Notes on a minibinder for a Streptomyces arginine methyltransferase domain

A methionine sat midway along a helix of the target, surrounded by leucines and alanines and covered by several side chains of the starting binder. The target was a protein arginine N-methyltransferase domain-containing protein from Streptomyces, and the binder was a helical miniprotein of 94 residues. All structures and outcomes here were computed, so they are predictions of binding and not measurements.

Target sequence: MPTNGSPYRLGAALLESLAQEMSALAEQASALLRTPPESLSLDADISTQIVRRNVPRWHFAMLNDTERNEALVAALERGIPAGATVLDIGSGSGLLAMAAARAGASRVFTCEMNPLLAEVARNVVDAHGLTDVITVISKPSTALDAGRDLGGPVDVLVSEIVDCGLIGEGLLPSVRHAREHLLAPDGIMLPSAARLYGKLVNSEAVLKLNQVTTVSGFDVSLMNTLATRSHFPVRLDTWPHRFLSEAAPVLGFDLARDALEPGERSLEFLATADGEAQALVVWFELDMGNGIVLSNPLDNPRSHWMPGWVPLEKPVLTKAGETASLRLRWSDFTLRVSL

Starting binder: GKVDIEELENLFKELQNMDAGEVVSFLKLQVEFLEKMADAFREMLVSDESKEDIKKVVKLAYKYRRFNAQVNSEDYYDDLEGDGFDEFFDEIFG

The predicted pose of the binder on its target:
């Protein structure tokens, strides 16, 4: 009989969990194959269930983020030369592609992998009479061939593909690929630079969303094997919290020139209070050119982006007036912070 | 072993390069890949696959999660690439 608490049982449990996940995803895709198109348009209950499973609700919050949309549209109007060809790799609804066309682009290619969003985007483009300018491509940008898919390298790359931690939606591999294979020499990048800032923070409430120790006298800390190890979004203003440092730079890229590869660097935070830091809270800034910066700052509750919570691998004690030194390691998609 | 990892890797590569605008063909390939991945994990529960081969298939499932988030226009924050994945795998599989 297997012994209670054997660490090797977690491996078998992971394999079983992945089997169940893959089976569930297969059934979800199979259900789409079995759903006639007329049923989607005629039965509101079926359509609602399919949309809920396949289109996250945050798309609506994003599209209704007036400050975001105005900044992006202004950046495209000021930054896209008349007659330019444009690749937009953050498609969604087609909003940015239409803004690029209105700015005077001669051709716009926009990537959207989600079949429901892509079809809606095509219909929105068609309703605006823009099908001779805008092409919706249902491939990831990293699978595009400039000649075959775009008719040659494009003049402008639009890459608003950022999450609460900047890199979690694949900014680095997507821009790296597009810059090398899809963008013309001297092509324009919007954004041209990206920066992540952070503060050291204590919040037992937020920590408990991802950590546990003792519950009703039982040590259940083995649950932390299943804790999220990279950044995740938290609407911080809804939880008790205490900042322990000034803001400091965490990560930054010149998107046109930097290697955009995984790496590591030292972080230094000037502590403003004594305490136990459990995480970085992070936010980004995108340089959209022409004096326009797109950001999810901590003090703007109207932004649809939430701040990012980056768990520290171990808590760090701070002393007011002293510098806390940490190490950031990042992959193509993840942030890890430790001593 | 009984799990054909090269087949799984080739199916995923084909899926990544397919035009998702060919919706029926894309969904059919997606179902084939996912069913074969599920079968692979079930087989690894009862077979003597090496730890390194198990790691390859688990990593492929995590790469698929990222790809699937793009298809569904979801943010996916529990992506354990690089050092984070290796540390997680070693912790789970000892």

That methionine was target M22. The binder's second helix ran along the target helix that carried it, from about A12 to L33. The third helix reached target L18, E21 and M113, and the loop after it passed target F232, P233 and F333. The fourth helix lay between target L10 and L14 and the target arginines R229, R329 and R336. Each mutant was made from the best design so far and compared with it. Edits always refer to binder positions.

Mutant 1. E81D was predicted to be helpful. In the loop before the fourth helix, the glutamate had simply rested against target S331 and F333. Aspartate, with the same charge on a shorter chain, kept the F333 contact and formed hydrogen bonds to target S331, T334 and the backbone of F333. The shorter reach probably placed the carboxylate where this target loop could donate to it. Binder Y77 lost touch with target D163, but the edit was carried forward.

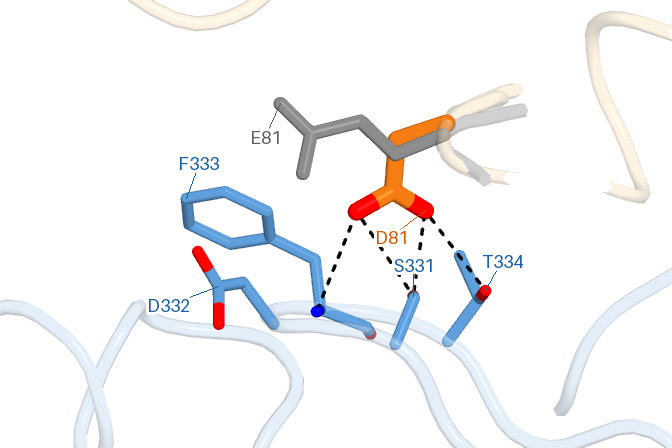
E81D beside target S331, D332, F333 and T334, with the old side chain in gray, the new one in orange and target residues in blue. These views use one predicted model apiece and draw its polar contacts as dashes; the text follows the consensus of the predictions, so the two can differ.

Mutant 2. E35D, L45F and Y62R together were predicted to be very harmful. In the second helix, L45 had lain against target A12, L15 and E16, while E35 only grazed target A26. Y62, in the third helix, grazed target L14. The mutant could not be placed on the target with confidence, so there were no new contacts to interpret. Crowding by the phenylalanine was one possibility, and a poorly accommodated charge at 62 was another.

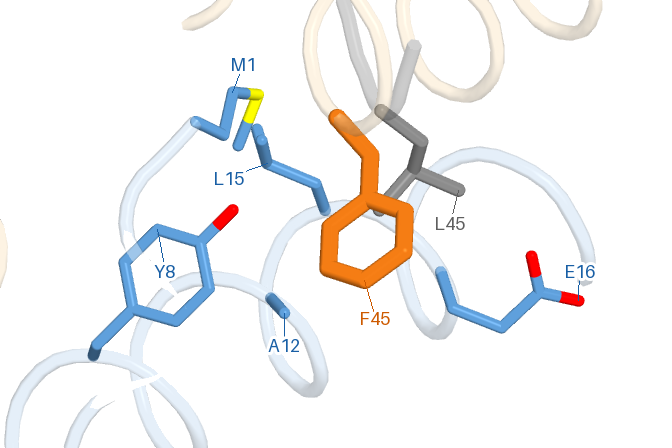
L45F with target M1, Y8, A12, L15 and E16.

Mutant 3. For L45F, F67D and V71I, the prediction was again severe harm. F45 kept only target A12 from the leucine's contacts. F67 and V71, both in the third helix, had lain on target M113. Now D67 merely brushed target M113 and P140, and I71 brushed target W58. The binder shifted, losing the backbone hydrogen bond between its A20 and target S138. A carboxylate is a poor partner for a methionine side chain, which may have contributed, though the edits were not separated.

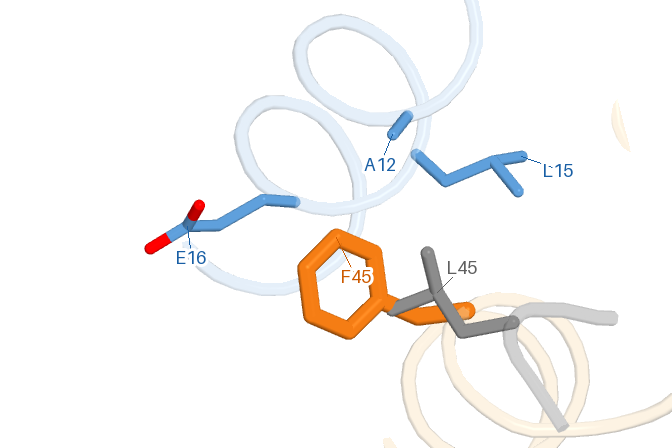
L45F with target A12, L15 and E16.

Mutant 4. R66Q alone was predicted to be harmful. The third-helix arginine had lain against target F333, and glutamine did too. The losses appeared elsewhere, between binder A61 and target L18, binder N72 and target N114, and binder S73 and target H59. Arginine can hold a positive charge against an aromatic ring, and in the starting model it also reached the backbone of target G168. Either role might have mattered, but the retained F333 contact did not explain the result.

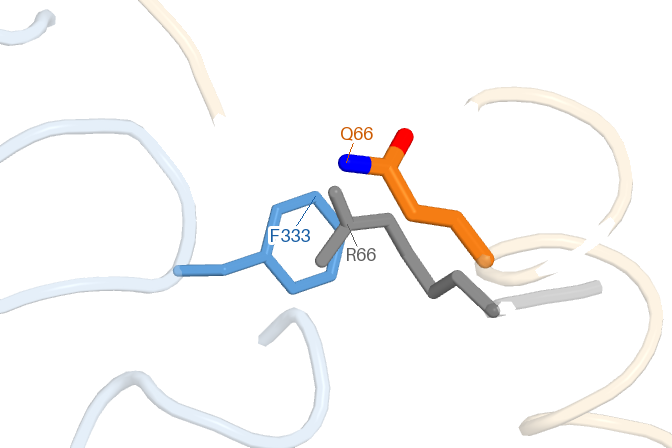
R66Q next to target F333.

Mutant 5. R66E, which reversed the charge at the same position, was also predicted to be harmful. Glutamate still touched target F333, and the same neighboring contacts disappeared as with glutamine. New ones, from binder V71 and N72 to target N114 and from binder D79 to target T334, did not compensate. The pair of single edits suggested that this spot wanted arginine's charge or reach, beyond simple contact with the ring.

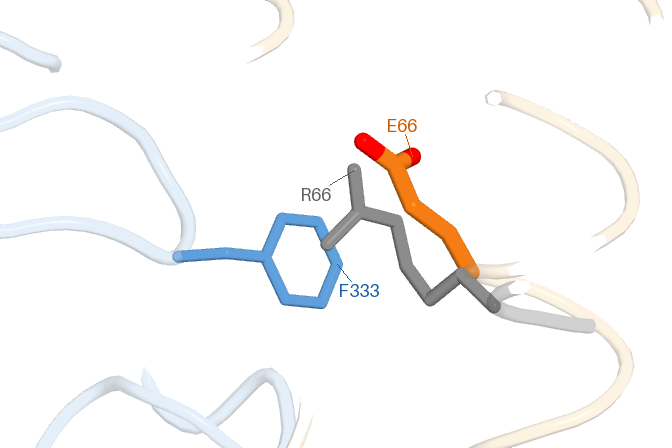
R66E next to target F333.

Mutant 6. The combination of R66V, G84E and I92L came out as harmful in the prediction. V66 still met target F333. In the fourth helix, E84 made a salt bridge with target R336, which glycine had hardly reached. L92 reproduced the isoleucine's contacts with target L10 and L14 and its backbone hydrogen bond to target G11. Binder Q70, N72 and S73 lost contacts. Removal of R66 was a likely cause given the single edits, and it could have masked any benefit from the salt bridge.

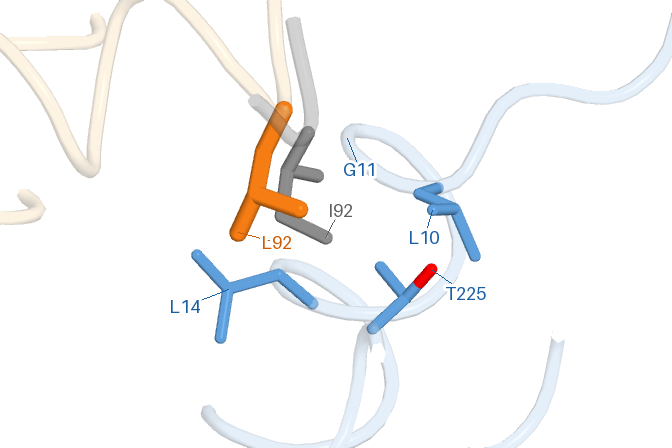
I92L with target L10, G11, L14 and T225.

Mutant 7. L45W, V58M and R66N were predicted to do great harm. W45 kept target A12 and L15 but not E16. In the third helix, M58 replaced valine on target L18, and N66 stayed on target F333. Binder R42 gained a salt bridge with target E16, while binder A38 left target M22, A61 left target L18 and Q70 left target M113. The bulky indole may have disturbed the seating of the second helix, adding to the cost of losing R66.

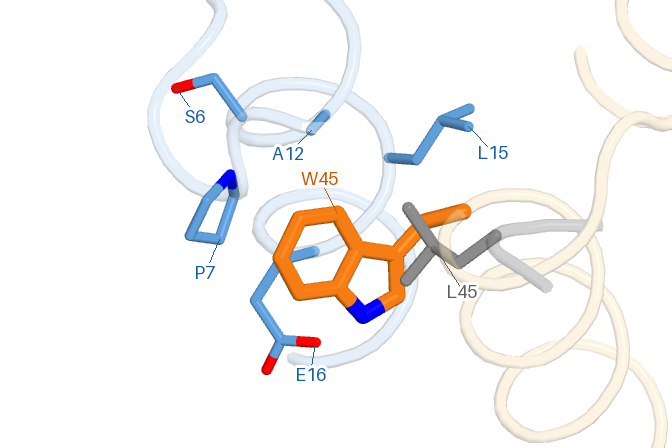
L45W with target S6, P7, A12, L15 and E16.

Mutant 8. R65K, Q70K and G84F were predicted to be helpful as a set. K65 preserved the arginine's salt bridge with target E21 and also lay against that residue. K70 stayed on target M113 and added a hydrogen bond to the backbone of target E169. F84 filled space that glycine had left open, meeting target R329, W330, S331, T334 and R336. An aromatic ring suits a surface lined by arginine side chains, making this a plausible source of the gain, although no edit was tested alone. Some contacts were lost, including the salt bridge from binder D83 to target R329. All three edits joined E81D in the best design so far.

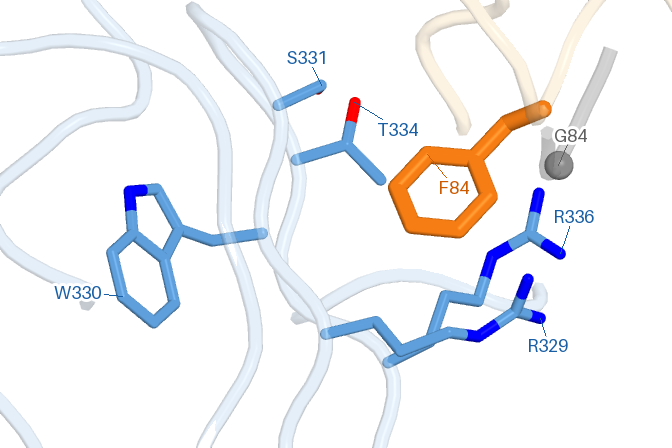
G84F among target R329, W330, S331, T334 and R336.

Mutant 9. K70M was predicted to be harmless, leaving the design about level. Methionine could not make the lysine's hydrogen bond to the backbone of target E169, and it only skimmed target M113. Those contacts therefore seemed to add little on their own, which pointed to the other edits of mutant 8 for its gain. Lysine was retained.

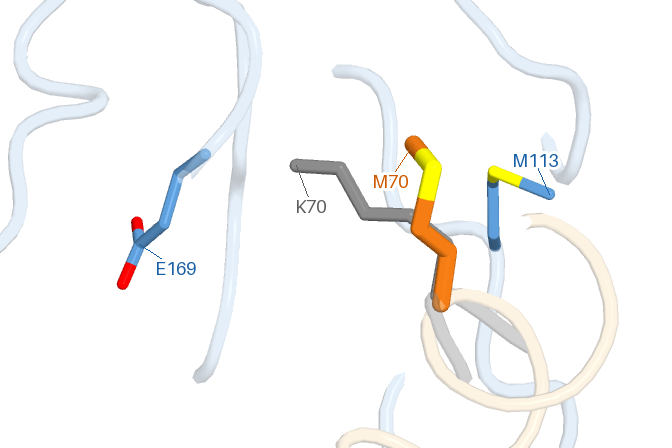
K70M with target M113 and E169.

Mutant 10. The single edit F84W was predicted to be very harmful. Tryptophan still touched target R329, T334 and R336, but it lost the phenylalanine's contacts with target W330 and S331. Nearby, binder D81 lost its hydrogen bonds to target T334 and the backbone of D332. The larger ring apparently could not settle into the same hollow and disturbed the adjoining loop. Aromatic character alone was not enough here.

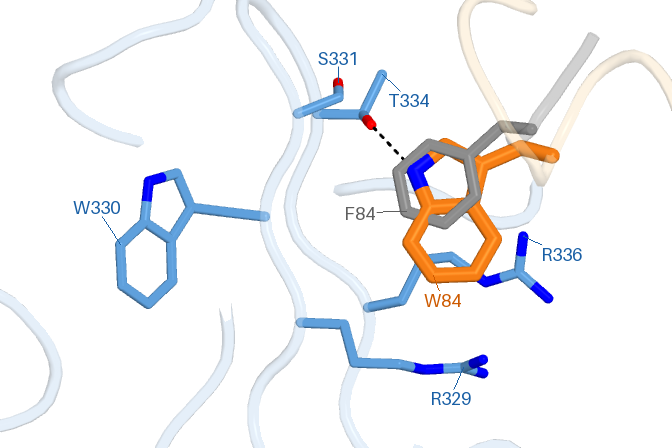
F84W among target R329, W330, S331, T334 and R336.

Mutant 11. A38S, V71H and F84V also proved very harmful in the prediction. In the second helix, S38 kept the alanine's contacts with target A19, M22 and S23 and added a hydrogen bond to the A19 backbone. H71 had no lasting contact, where the valine's backbone had bonded to target N114. V84 reached only target R336, and D81 again lost its bond to target T334. Binder R42 exchanged target S23 for E16 and A19, and binder F88 left target L14. Valine was probably too small for the hollow at 84, though H71 may have shared the blame.

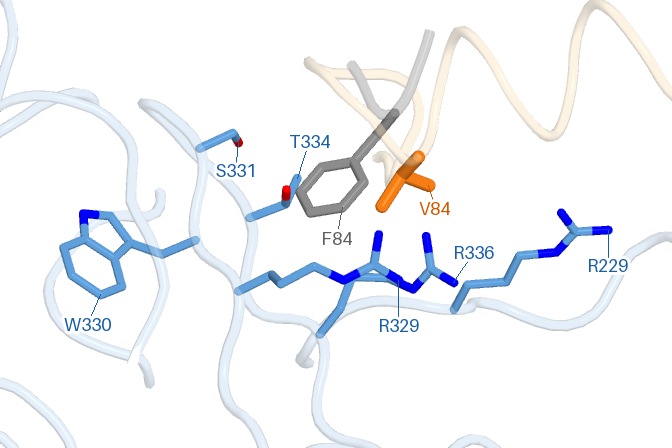
F84V with target R229, R329, W330, S331, T334 and R336.

Mutant 12. With E35A, R42V and L45F, all in the second helix, the predicted harm was large. No reliable placement on the target emerged. E35 had only grazed target A26, but R42 had hydrogen-bonded to target S23, which a valine side chain cannot do, and L45 had covered target A12, L15 and E16. Every mutant containing F45 had now fared badly, which cast suspicion on it without isolating it.

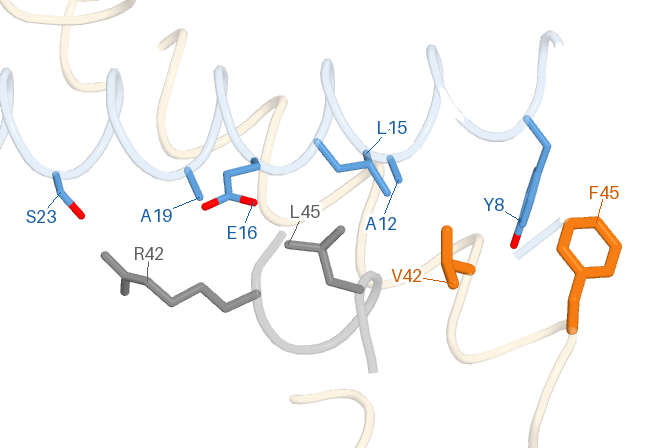
L45F and R42V, laid onto the earlier design's pose, with target Y8, A12, L15, E16, A19 and S23.

Mutant 13. K28G, Q30S and K70Q were predicted to be harmful. Early in the second helix, K28 had lain on target L33, which glycine scarcely reached. S30 lost the glutamine's faint contact with target A29. Q70 stayed on target M113 without the bond to the backbone of target E169. Since mutant 9 had given up that bond at no clear cost, the second-helix edits were the likelier cause. Glycine both removes side-chain contact and tends to destabilize a helix.

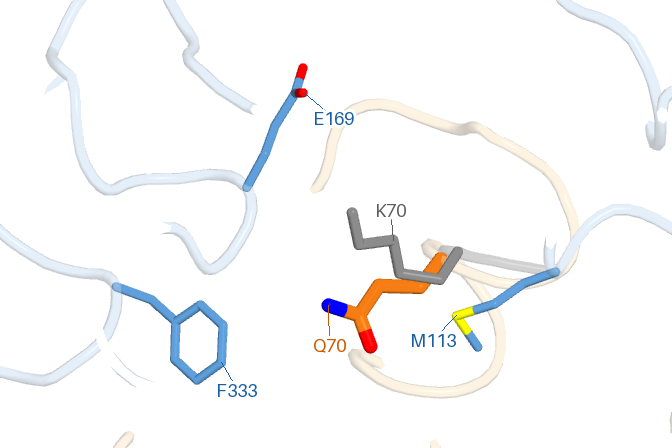
K70Q with target M113, E169 and F333.

Mutant 14. The prediction for A61T, F67D and Y77F was strongly harmful. T61, in the third helix, made fuller contact with target M22, but D67 again all but left target M113. In the following loop, F77 lost the tyrosine's hold on target F232 and P233. The binder moved, and its A20 lost the backbone bond to target S138. That shift and lost bond echoed mutant 3, which also carried F67D, so the aspartate was a reasonable suspect. The role of the missing tyrosine hydroxyl remained unclear.

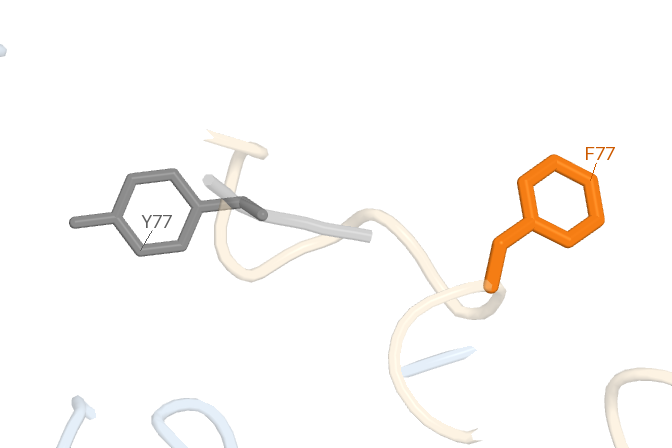
Y77F, with the old binder laid onto the new pose and no target residue near enough to be drawn.

Mutant 15. M37I, F88L and F93L were predicted to be very harmful. I37 took over the methionine's place on target M22. In the fourth helix, F88 had lain on target L14, whereas L88 touched target R229 instead. F93 had covered target G11, L14 and L15, and L93 kept only G11. Binder A38 lost target S23, and D81 lost hydrogen bonds to the target loop. The leucines were probably too small to cover the nonpolar patch as the rings had.

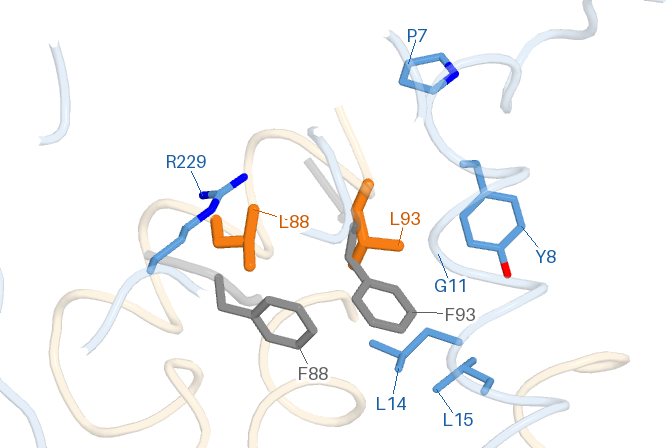
F93L and F88L with target P7, Y8, G11, L14, L15 and R229.

Mutant 16. V58I, F67N and N68R, all in the third helix, were harmful by prediction. I58 added target L15 to the valine's contact with L18. N67 remained on target M113, and R68 only skimmed target L25, Q28, N54 and M113. In the next loop, binder S73 lost target W58 and H59, and binder Y76 replaced Y77 on target P233. A polar amide probably suited M113 less well than phenylalanine, but the contacts did not single out a cause.

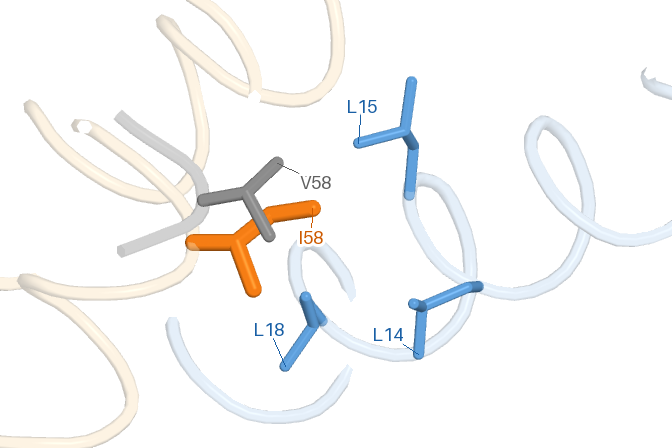
V58I with target L14, L15 and L18.

Mutant 17. L34E, L45H and D79N were predicted to be helpful. In the second helix, E34 gave up the leucine's contact with target M22, kept L25 and A26, and formed a hydrogen bond to the A26 backbone. H45 touched only target A12. In the loop, N79 lost the aspartate's contacts with target F333 and T334. Elsewhere, binder Y64 gained contact with target M22 and binder S73 with target N114, which may have offset these losses, but the contacts did not clearly explain the gain. H45 had shed the same contacts as F45 in mutant 3, so their loss alone was unlikely to explain that earlier result. All three edits were kept.

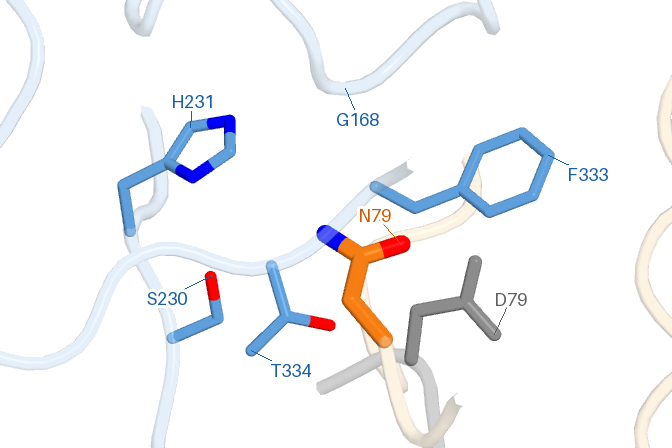
D79N with target G168, S230, H231, F333 and T334.

Mutant 17 was the best design overall, carrying L34E, L45H, R65K, Q70K, D79N, E81D and G84F. It was predicted to bind far better than the starting design, and its interface was modelled with confidence.

Final binder: GKVDIEELENLFKELQNMDAGEVVSFLKLQVEFEEKMADAFREMHVSDESKEDIKKVVKLAYKYKRFNAKVNSEDYYDNLDGDFFDEFFDEIFG

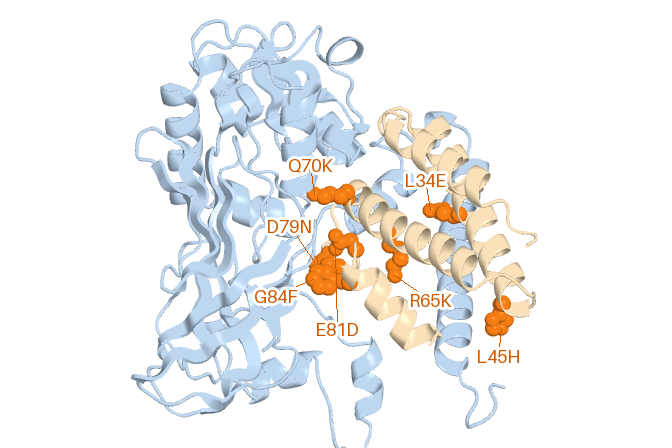
The final complex, with the target in pale blue, the binder in pale orange and side chains that differ from the start as orange spheres.

The predictions favored broad nonpolar cover of the target helix around L14, L15, L18 and M22. Binder M37, F41, M44, V58, Y64, I92 and F93 supplied it, with a small alanine at 38. Mutants with phenylalanine or tryptophan at 45 fared badly, as did the one with leucines at 88 and 93, always in company with other edits. Leucine or histidine at 45 appeared acceptable.

The clearest predicted preferences lay around target R329 to R336. They were phenylalanine at binder 84, where tryptophan was very harmful and valine seemed too small, aspartate over glutamate at 81, and arginine at 66 beside target F333. Binder E87 and E91 paired with the target's arginines, and a positive side chain at 65 paired with target E21. At target M113, the predictions favored keeping binder F67 and avoiding a polar or acidic replacement, while position 70 accepted either lysine or methionine.